Biochemist: The site on AlgB, a bacterial response regulator, has an unusual feature: a tryptophan in a strand, offering a broad greasy surface with arginines and acidic residues nearby. The binder is a nanobody, and both chains are numbered sequentially, not by an antibody scheme.
Target, AlgB from Nereida: MDVLVLEDSQELRQVWCDFLEDEGHAVTAVDNAESAMAAMHEQPYDLLMLDLHLERGTSIGVSHYARTALPDCRIIMITGERVFAHGNHMAEMPGVDWLLRKPVSLPDLAALIDYAAMSHSPKAERA
Starting nanobody: QVKLEESGGGLVQAGGSLRLSCAASGSTFNRLQIGWFRQAPGKEREFVADIIPRVDIKYYADSVKGRFTIYRDNYKNTVYLQMNSLKPEDTAVYYCNALNLREGVEYWGQGTQVTVSS

The predicted pose of the binder on its target:
Amino acid sequence: MDVLVLEDSQELRQVWCDFLEDEGHAVTAVDNAESAMAAMHEQPYDLLMLDLHLERGTSIGVSHYARTALPDCRIIMITGERVFAHGNHMAEMPGVDWLLRKPVSLPDLAALIDYAAMSHSPKAERA
Amino acid sequence: QVKLEESGGGLVQAGGSLRLSCAASGSTFNRLQIGWFRQAPGKEREFVADIIPRVDIKYYADSVKGRFTIYRDNYKNTVYLQMNSLKPEDTAVYYCNALNLREGVEYWGQGTQVTVSS
Repeated sequence: MDVLVLEDSQELRQVWCDFLEDEGHAVTAVDNAESAMAAMHEQPYDLLMLDLHLERGTSIGVSHYARTALPDCRIIMITGERVFAHGNHMAEMPGVDWLLRKPVSLPDLAALIDYAAMSHSPKAERA
Repeated sequence: QVKLEESGGGLVQAGGSLRLSCAASGSTFNRLQIGWFRQAPGKEREFVADIIPRVDIKYYADSVKGRFTIYRDNYKNTVYLQMNSLKPEDTAVYYCNALNLREGVEYWGQGTQVTVSS
């Protein structure tokens, strides 16, 4: 799959990129919402992996753009425990396929990525 | 619409066990991310555990890891929270929560009281 990763932690971003590349995916990794939007403008993606909380705001705008611009794209959003200290109450629902919590287990992520790859539409039909 | 029915709360002594149930009515159970939150008097509601739809990925708050187990019965459209080795600090109202993330809809149960006496 072509995967876009949005994660502002360099260490965690590298862990996810290495994992996805080892699983045979093509990865574009960015550290901010503006770069994620620019990347989606330049090419389609099969899967987004979005950190919910960024240094400057959230990735919810990115997930909503993707649902409109890339209707067949699957979206995994990843969040820290403190987002749920007040329940799942977010100012705006993210419109994603899955919401995972940090720390993310790589075996669990592999199982989810395999499920997403088996159930997504062919990339050529997205253009 | 999804309706959540919680059960299994009550009074238990420290070290005891309870099992909470959250039965979801509706045709979308297998798409729901279902979990448990709790709120003690004078405190903010906090995350306890959840289970991811389609795959059996489970998350626990650090305060309950190793003592609580979440699991799903797709036949009964029910999510369970097995609570072992209960402590007085586990005393709270426990709420079932269900997310339909693709449709942007969130459901809450009415809550069930769990009281752990020392």
That tryptophan is Trp98. What faces it?

Structural biologist: Ile52 in CDR2 and Leu101 in CDR3. Around them, the binder's Asp50 pairs with the target's Arg101, its Arg102 with Asp97, and its Arg54 meets Tyr115. Plausible as they may be, these contacts and all the binding effects that follow are computed, not measured.

Biochemist: Start with CDR2, facing the strand. How is predicted binding affected by I52D?

Structural biologist: Negatively; it is predicted to bind worse, so the starting design remains the incumbent. Ile52 rests against Trp98 and Leu100, whereas Asp52 only grazes Trp98. The pose shifts, and the binder's Asn97 loses its hydrogen bond to Asn88. A charged side chain is probably a poor match for this greasy patch.

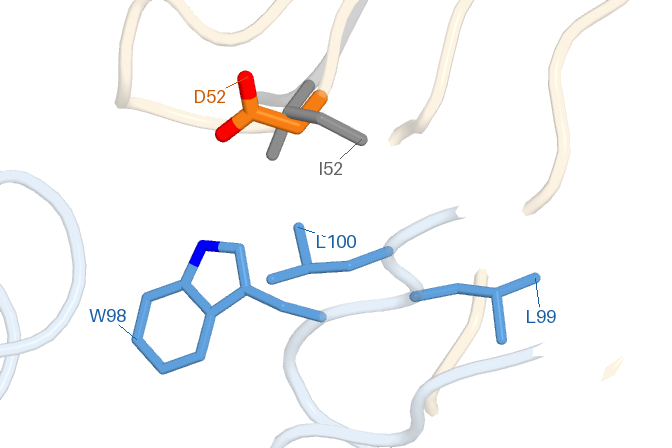
Close-up of I52D, with the old side chain gray, the new one orange, and the target's Trp98, Leu99 and Leu100 blue. Each close-up shows one of several predicted models, with close polar atoms joined by dashes; the discussion ignores those that don't recur across predictions.

Biochemist: Take the same incumbent with two CDR2 substitutions, I52Y and Y59T. How would they change the predicted interaction with the target?

Structural biologist: They would weaken it, by a large margin, and the incumbent stays. Ile52 covers Trp98 and Leu100, and Tyr59 lies on Leu100 and Arg101. The model finds no reliable pose for the new pair, so their contacts can't be read. Threonine lacks tyrosine's aromatic ring, which may matter, but the two effects can't be separated.

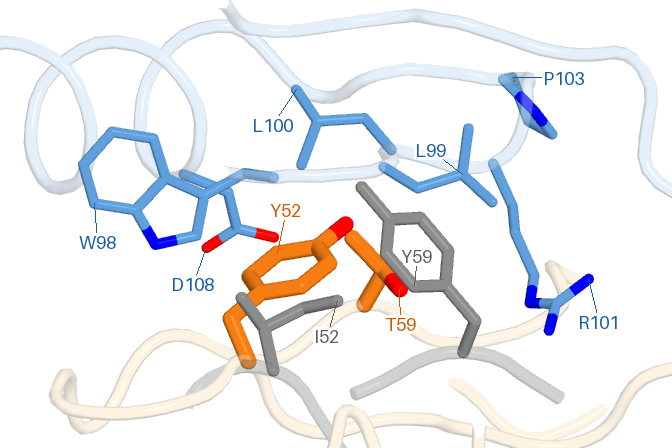
Close-up of I52Y and Y59T, with the target's Trp98, Leu99, Leu100, Arg101, Pro103 and Asp108.

Biochemist: Now CDR1. Judge the F29I design: does predicted binding to the target drop?

Structural biologist: No, it climbs, and F29I becomes the incumbent. The contacts don't explain why. Neither Phe29 nor Ile29 holds a steady contact with the target, and the one recorded change is a loss, Ile52 leaving Leu100.

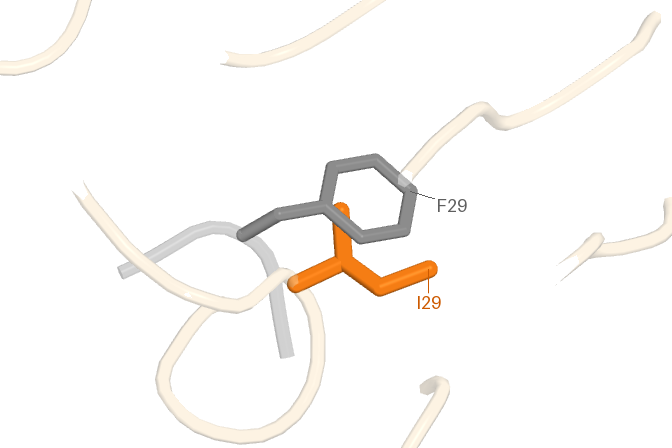
Close-up of F29I, with no target residue near enough to be drawn.

Biochemist: On that incumbent, turn to CDR3. How is predicted binding affected by R102Y?

Structural biologist: Negatively; the design is predicted to be worse and is set aside. Arg102 forms a salt bridge with Asp97, and its backbone bonds to that of Val96. Tyr102 keeps the backbone bond, adds another with Gly95, and reaches Gly95, Lys123 and Arg126. In this pose, the new packing may not repay the lost charge pairing.

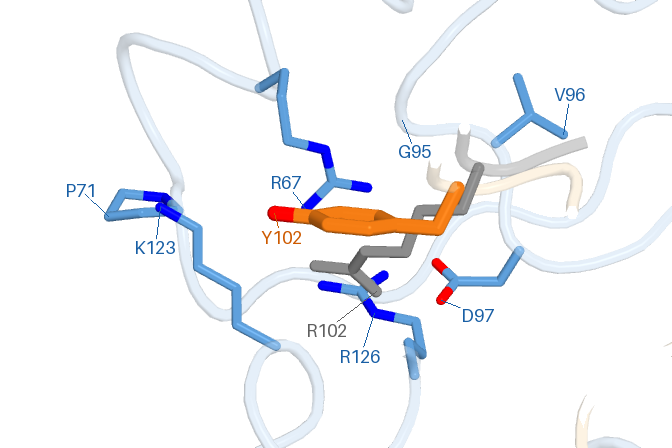
Close-up of R102Y, with the target's Arg67, Pro71, Gly95, Val96, Asp97, Lys123 and Arg126.

Biochemist: How would I57R in CDR2 together with R102D in CDR3 change the predicted interaction?

Structural biologist: They would weaken it greatly, so F29I remains the incumbent. Ile57 sits against Leu100 and Asp108, and Arg102 pairs with Asp97. With both replaced, no trustworthy pose emerges. Asp102 would bring a negative charge towards Asp97, a likely source of repulsion, but the share owed to I57R is unknown.

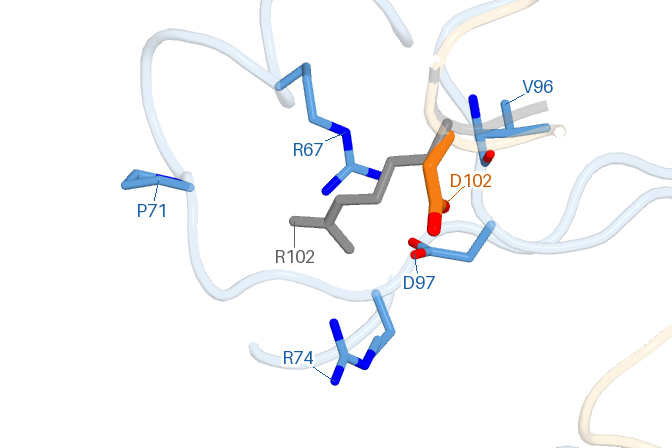
Close-up of R102D laid onto the earlier design's pose, with the target's Arg67, Pro71, Arg74, Val96 and Asp97.

Biochemist: Judge the R54W design, another CDR2 substitution: does predicted binding drop?

Structural biologist: Yes, it drops sharply, and the incumbent holds. Arg54 both hydrogen-bonds to Tyr115 and lies against it; Trp54 keeps only the packing. Elsewhere, the binder's Tyr59 loses its contacts with Lys102. A bulky neutral ring seems a poor substitute for a charged side chain that can hydrogen-bond.

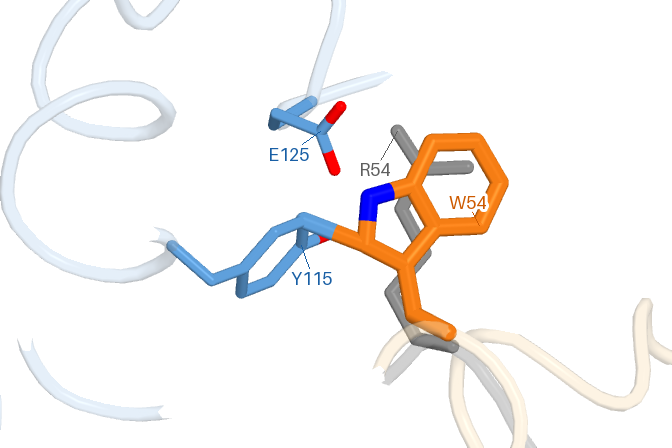
Close-up of R54W, with the target's Tyr115 and Glu125.

Biochemist: Back to CDR3. How is predicted binding affected by L101W?

Structural biologist: Negatively, so this design isn't carried forward. Leu101 nestles against Val96, Asp97, Trp98 and Leu99. Trp101 keeps Asp97 and Trp98 but trades the other two for Arg74, Tyr115 and Ser119, while Arg102 loses its backbone bond with Val96. Tryptophan is probably too large for leucine's place.

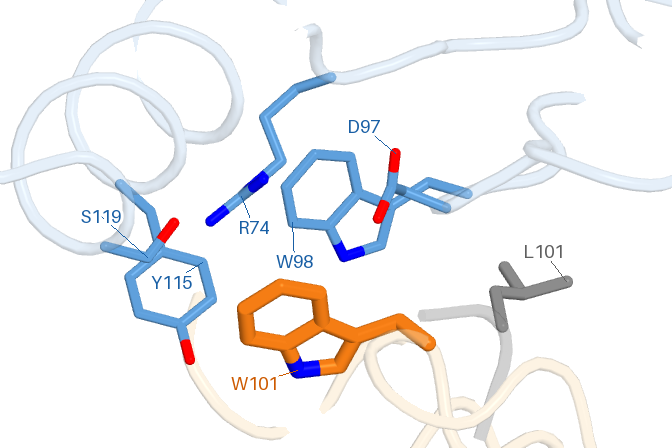
Close-up of L101W, the old binder laid onto the new pose, with the target's Arg74, Asp97, Trp98, Tyr115 and Ser119.

Biochemist: How would Q33V, in CDR1, change the predicted interaction?

Structural biologist: It would weaken it, and by a lot; the incumbent is unchanged. The side chain of Gln33 hydrogen-bonds to the backbone of Leu99 and packs there too. Valine's side chain can't form such a bond, which may contribute, though the model offers no dependable pose to confirm it.

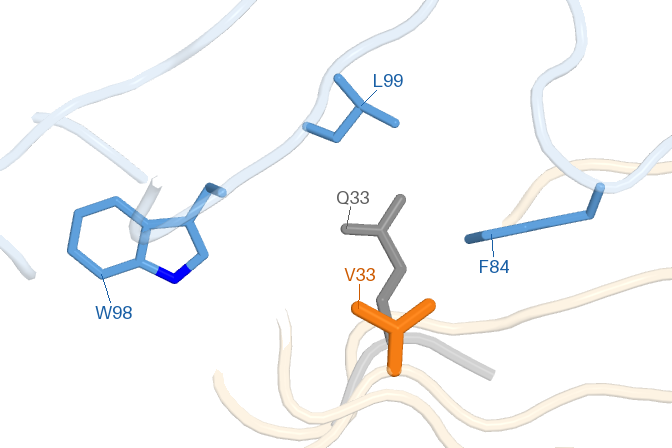
Close-up of Q33V, with the target's Phe84, Trp98 and Leu99.

Biochemist: Judge the design pairing R54K in CDR2 with L101G in CDR3: does predicted binding drop?

Structural biologist: No, it holds about steady, which isn't enough to replace the incumbent. Lys54 still lies against Tyr115 but without the hydrogen bond. Gly101 loses leucine's packing and merely brushes Met93, Pro94, Gly95 and Val96. Lysine does keep arginine's positive charge, which may help, but these contacts alone don't explain so small a change.

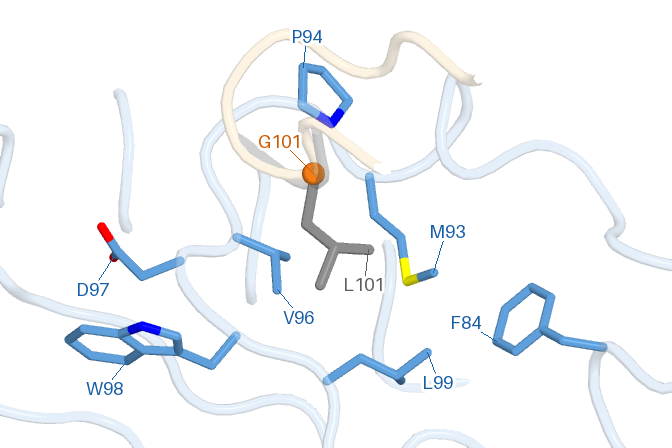
Close-up of L101G, with the target's Phe84, Met93, Pro94, Val96, Asp97, Trp98 and Leu99.

Biochemist: Still on F29I, how is predicted binding affected by I52A in CDR2 plus E103D in CDR3?

Structural biologist: Positively; this design becomes the incumbent. Ile52 rests on Trp98, while Ala52 only skims it. The pose shifts, and the neighbouring Pro53 now packs against Trp98 and hydrogen-bonds to it through its backbone. Ile57 gains Leu112, while Gln33 gives up Leu99. The smaller alanine may leave room for Pro53. Residue 103 has no steady contact before or after, but the two substitutions aren't tested apart.

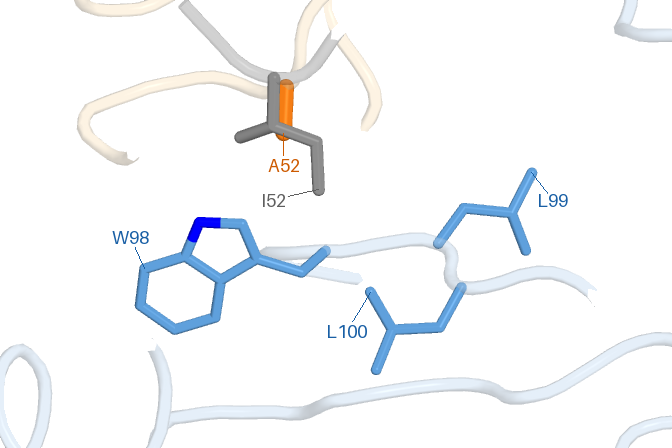
Close-up of I52A, with the target's Trp98, Leu99 and Leu100.

Biochemist: On this new incumbent, how would R102I and G104Y, both in CDR3, change the predicted interaction?

Structural biologist: They would weaken it, so the incumbent stays. Arg102 has its salt bridge with Asp97, though it also sits near the like-charged Arg67. Ile102 makes only glancing contacts. Tyr104 does gain ground, covering Met90, Met93, Pro94 and Gly95 and hydrogen-bonding to the backbone of Pro94. Isoleucine can't replace arginine's charge, a plausible cost, but the pair can't be untangled.

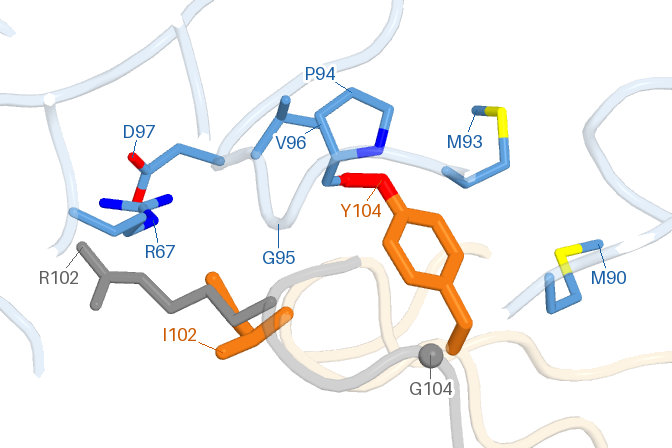
Close-up of R102I and G104Y, with the target's Arg67, Met90, Met93, Pro94, Gly95, Val96 and Asp97.

Biochemist: Judge R102Y again, now in the background carrying Ala52 and Asp103: does predicted binding drop?

Structural biologist: No, it climbs, and this design is the new incumbent. The salt bridge with Asp97 goes, as before, but Tyr102 now hydrogen-bonds to Arg67 and Arg126 and packs against both. In the earlier pose it reaches Arg126 without a hydrogen bond to either arginine. A neutral, polar ring probably suits this positively charged corner once the pose lets it engage both.

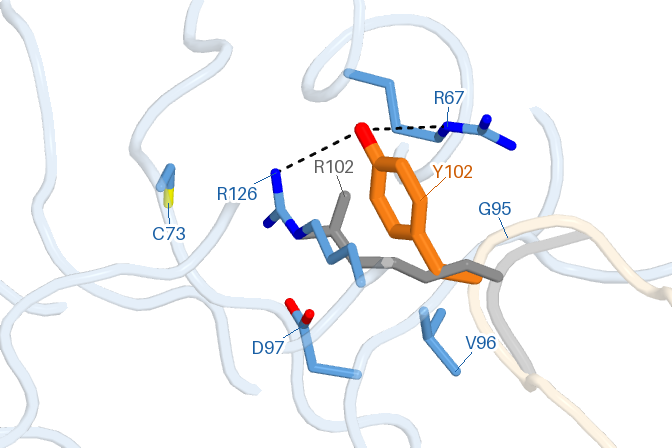
Close-up of R102Y, with the target's Arg67, Cys73, Gly95, Val96, Asp97 and Arg126.

Biochemist: Next, CDR2 beside Arg101. How is predicted binding affected by D50V?

Structural biologist: Negatively, and severely; the incumbent stands. Asp50 forms a salt bridge with Arg101. Valine has no charge to offer, so losing that pairing is a likely cause, although the model settles on no clear pose for the variant.

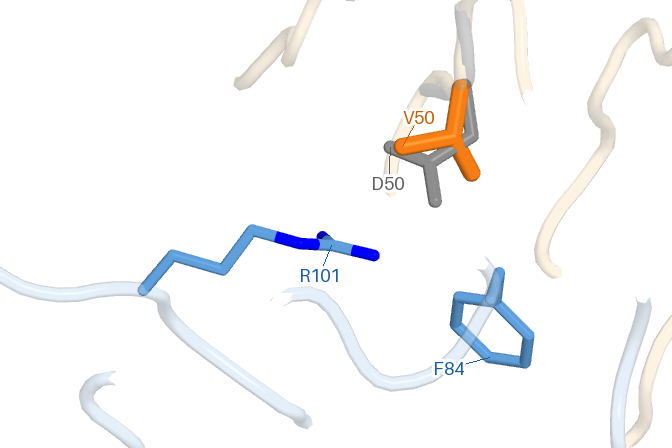
Close-up of D50V laid onto the earlier design's pose, with the target's Phe84 and Arg101.

Biochemist: How would L101D, in CDR3, change the predicted interaction?

Structural biologist: It would weaken it drastically, leaving the incumbent in place. Leu101 packs against Val96, Trp98 and Leu99, and its backbone bonds to that of Val96. Aspartate puts a charge where the surroundings are mostly greasy, a probable mismatch. Its own contacts are unknown, since the pose is unreliable.

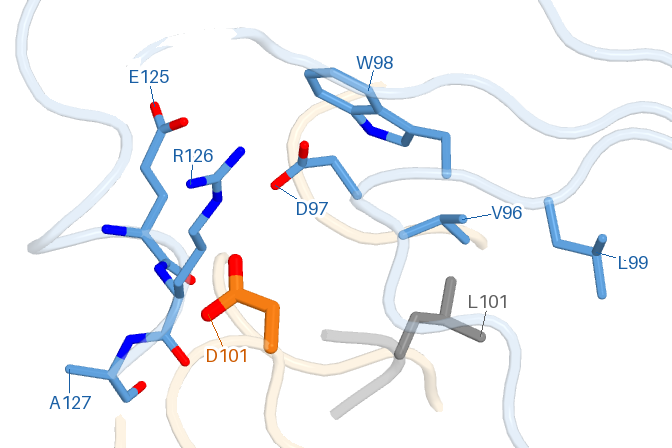
Close-up of L101D laid onto the earlier design's pose, with the target's Val96, Asp97, Trp98, Leu99, Glu125, Arg126 and Ala127.

Biochemist: Judge the Q33H design, back in CDR1: does predicted binding drop?

Structural biologist: Yes, it drops, and the incumbent is kept. In this pose Gln33 only grazes Leu99; His33 grazes Leu99 and Arg101. Phe37 gains Ala85, while Glu106 loses a hydrogen bond to Asn88. With gains and losses this mixed, the contacts don't clearly account for the result.

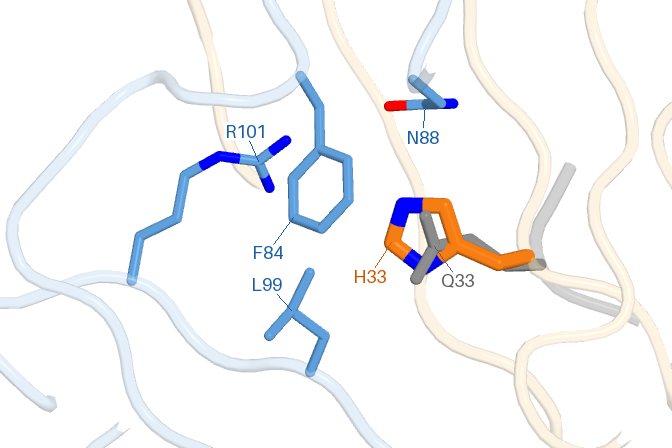
Close-up of Q33H, with the target's Phe84, Asn88, Leu99 and Arg101.

Biochemist: How is predicted binding affected by Y59D, at the end of CDR2?

Structural biologist: Negatively, so the incumbent survives. Tyr59 covers Leu100 and Arg101 and hydrogen-bonds to the backbone of Arg101. Asp59 forms salt bridges with Arg82 and Arg101 but leaves Leu100, and the binder's Glu44 and Asn97 lose hydrogen bonds to His86 and Asn88. The added charge pairing apparently doesn't make up for the lost aromatic packing.

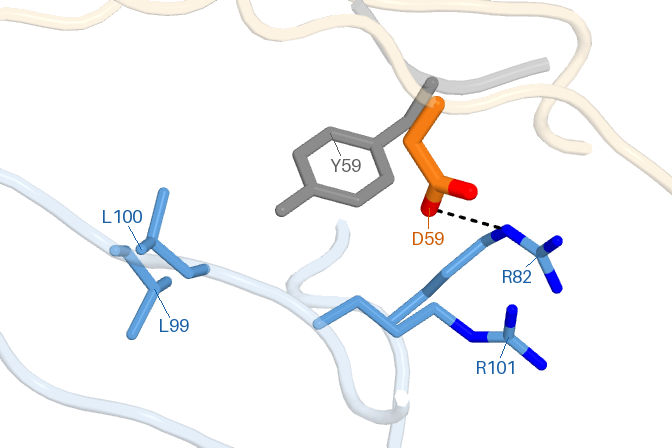
Close-up of Y59D, with the target's Arg82, Leu99, Leu100 and Arg101.

Biochemist: How would I29V in CDR1 with Y102E in CDR3 change the predicted interaction?

Structural biologist: They would weaken it by a wide margin, and the incumbent stays. Residue 29 still touches nothing steadily. Glu102 loses tyrosine's contacts with Arg67 and Arg126 and ends up near Asp97, where like charges probably repel. Arg54 also leaves Glu125. The contacts point to residue 102, but no design isolates it.

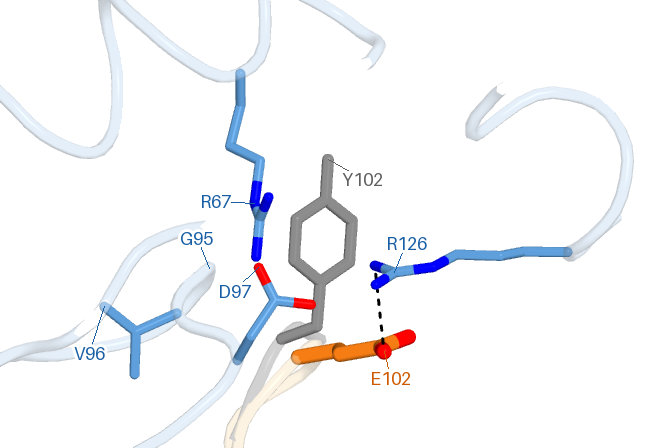
Close-up of Y102E, with the target's Arg67, Gly95, Val96, Asp97 and Arg126.

Biochemist: Judge the R31D design, in CDR1: does predicted binding drop?

Structural biologist: Yes, it drops, and the incumbent is retained. Arg31 hydrogen-bonds to the backbone of Ala124 and lies along Glu125; Asp31 holds no steady contact. Arg54 also loses Glu125, and Asn97 its hydrogen bond to Asn88. A negative charge is likely unwelcome beside Glu125.

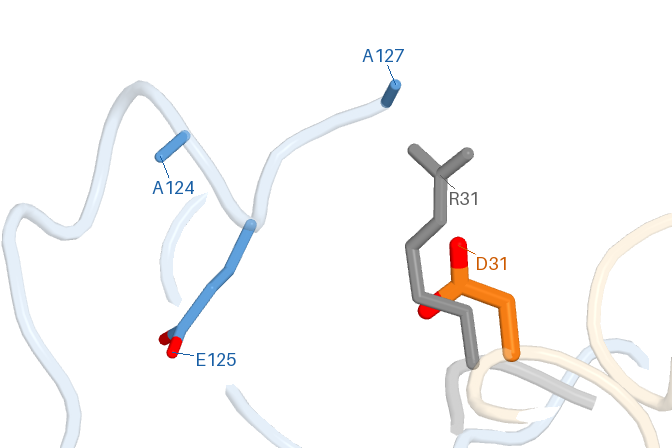
Close-up of R31D, with the target's Ala124, Glu125 and Ala127.

Biochemist: Which design stands at the end?

Structural biologist: The one carrying F29I, I52A, R102Y and E103D. It is predicted to bind far better than the starting design, with a confident modelled interface.
Final nanobody: QVKLEESGGGLVQAGGSLRLSCAASGSTINRLQIGWFRQAPGKEREFVADIAPRVDIKYYADSVKGRFTIYRDNYKNTVYLQMNSLKPEDTAVYYCNALNLYDGVEYWGQGTQVTVSS

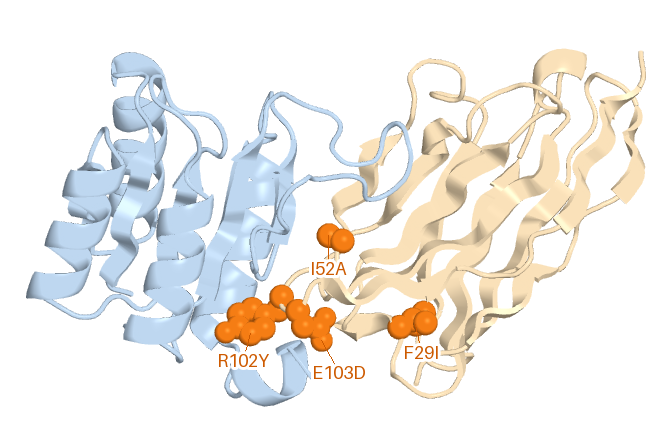
The whole final complex, with the target pale blue, the binder pale orange, and the side chains that differ from the start as orange spheres.

Biochemist: So what does this target want from a binder?

Structural biologist: The predictions favor matching each patch in kind. Opposite Trp98, they favor a small, nonpolar residue at 52, with Pro53 close by. Aspartate does worse there, as does tyrosine, though alanine and tyrosine are each tried only alongside another substitution. At 101, leucine suits Val96, Trp98 and Leu99 better than tryptophan or aspartate; glycine's tolerance is seen only together with R54K.

Biochemist: And the charged and polar positions?

Structural biologist: Keep Asp50 for Arg101, and Arg31 beside Ala124 and Glu125. Keep a positive charge at 54, near Tyr115 and Glu125: arginine is the safe choice, and lysine is possible. Tyr59 is favored for its ring over Leu100 and Arg101. Gln33 outperforms valine and histidine, though its contact with Leu99 fades in the final pose.

Position 102 depends on the pose. Tyrosine is favored where it can hydrogen-bond to Arg67 and Arg126, while arginine does better in the earlier pose, paired with Asp97. Avoid acids there: both pairs containing one fall far behind. Isoleucine at 29 helps for reasons the contacts don't show.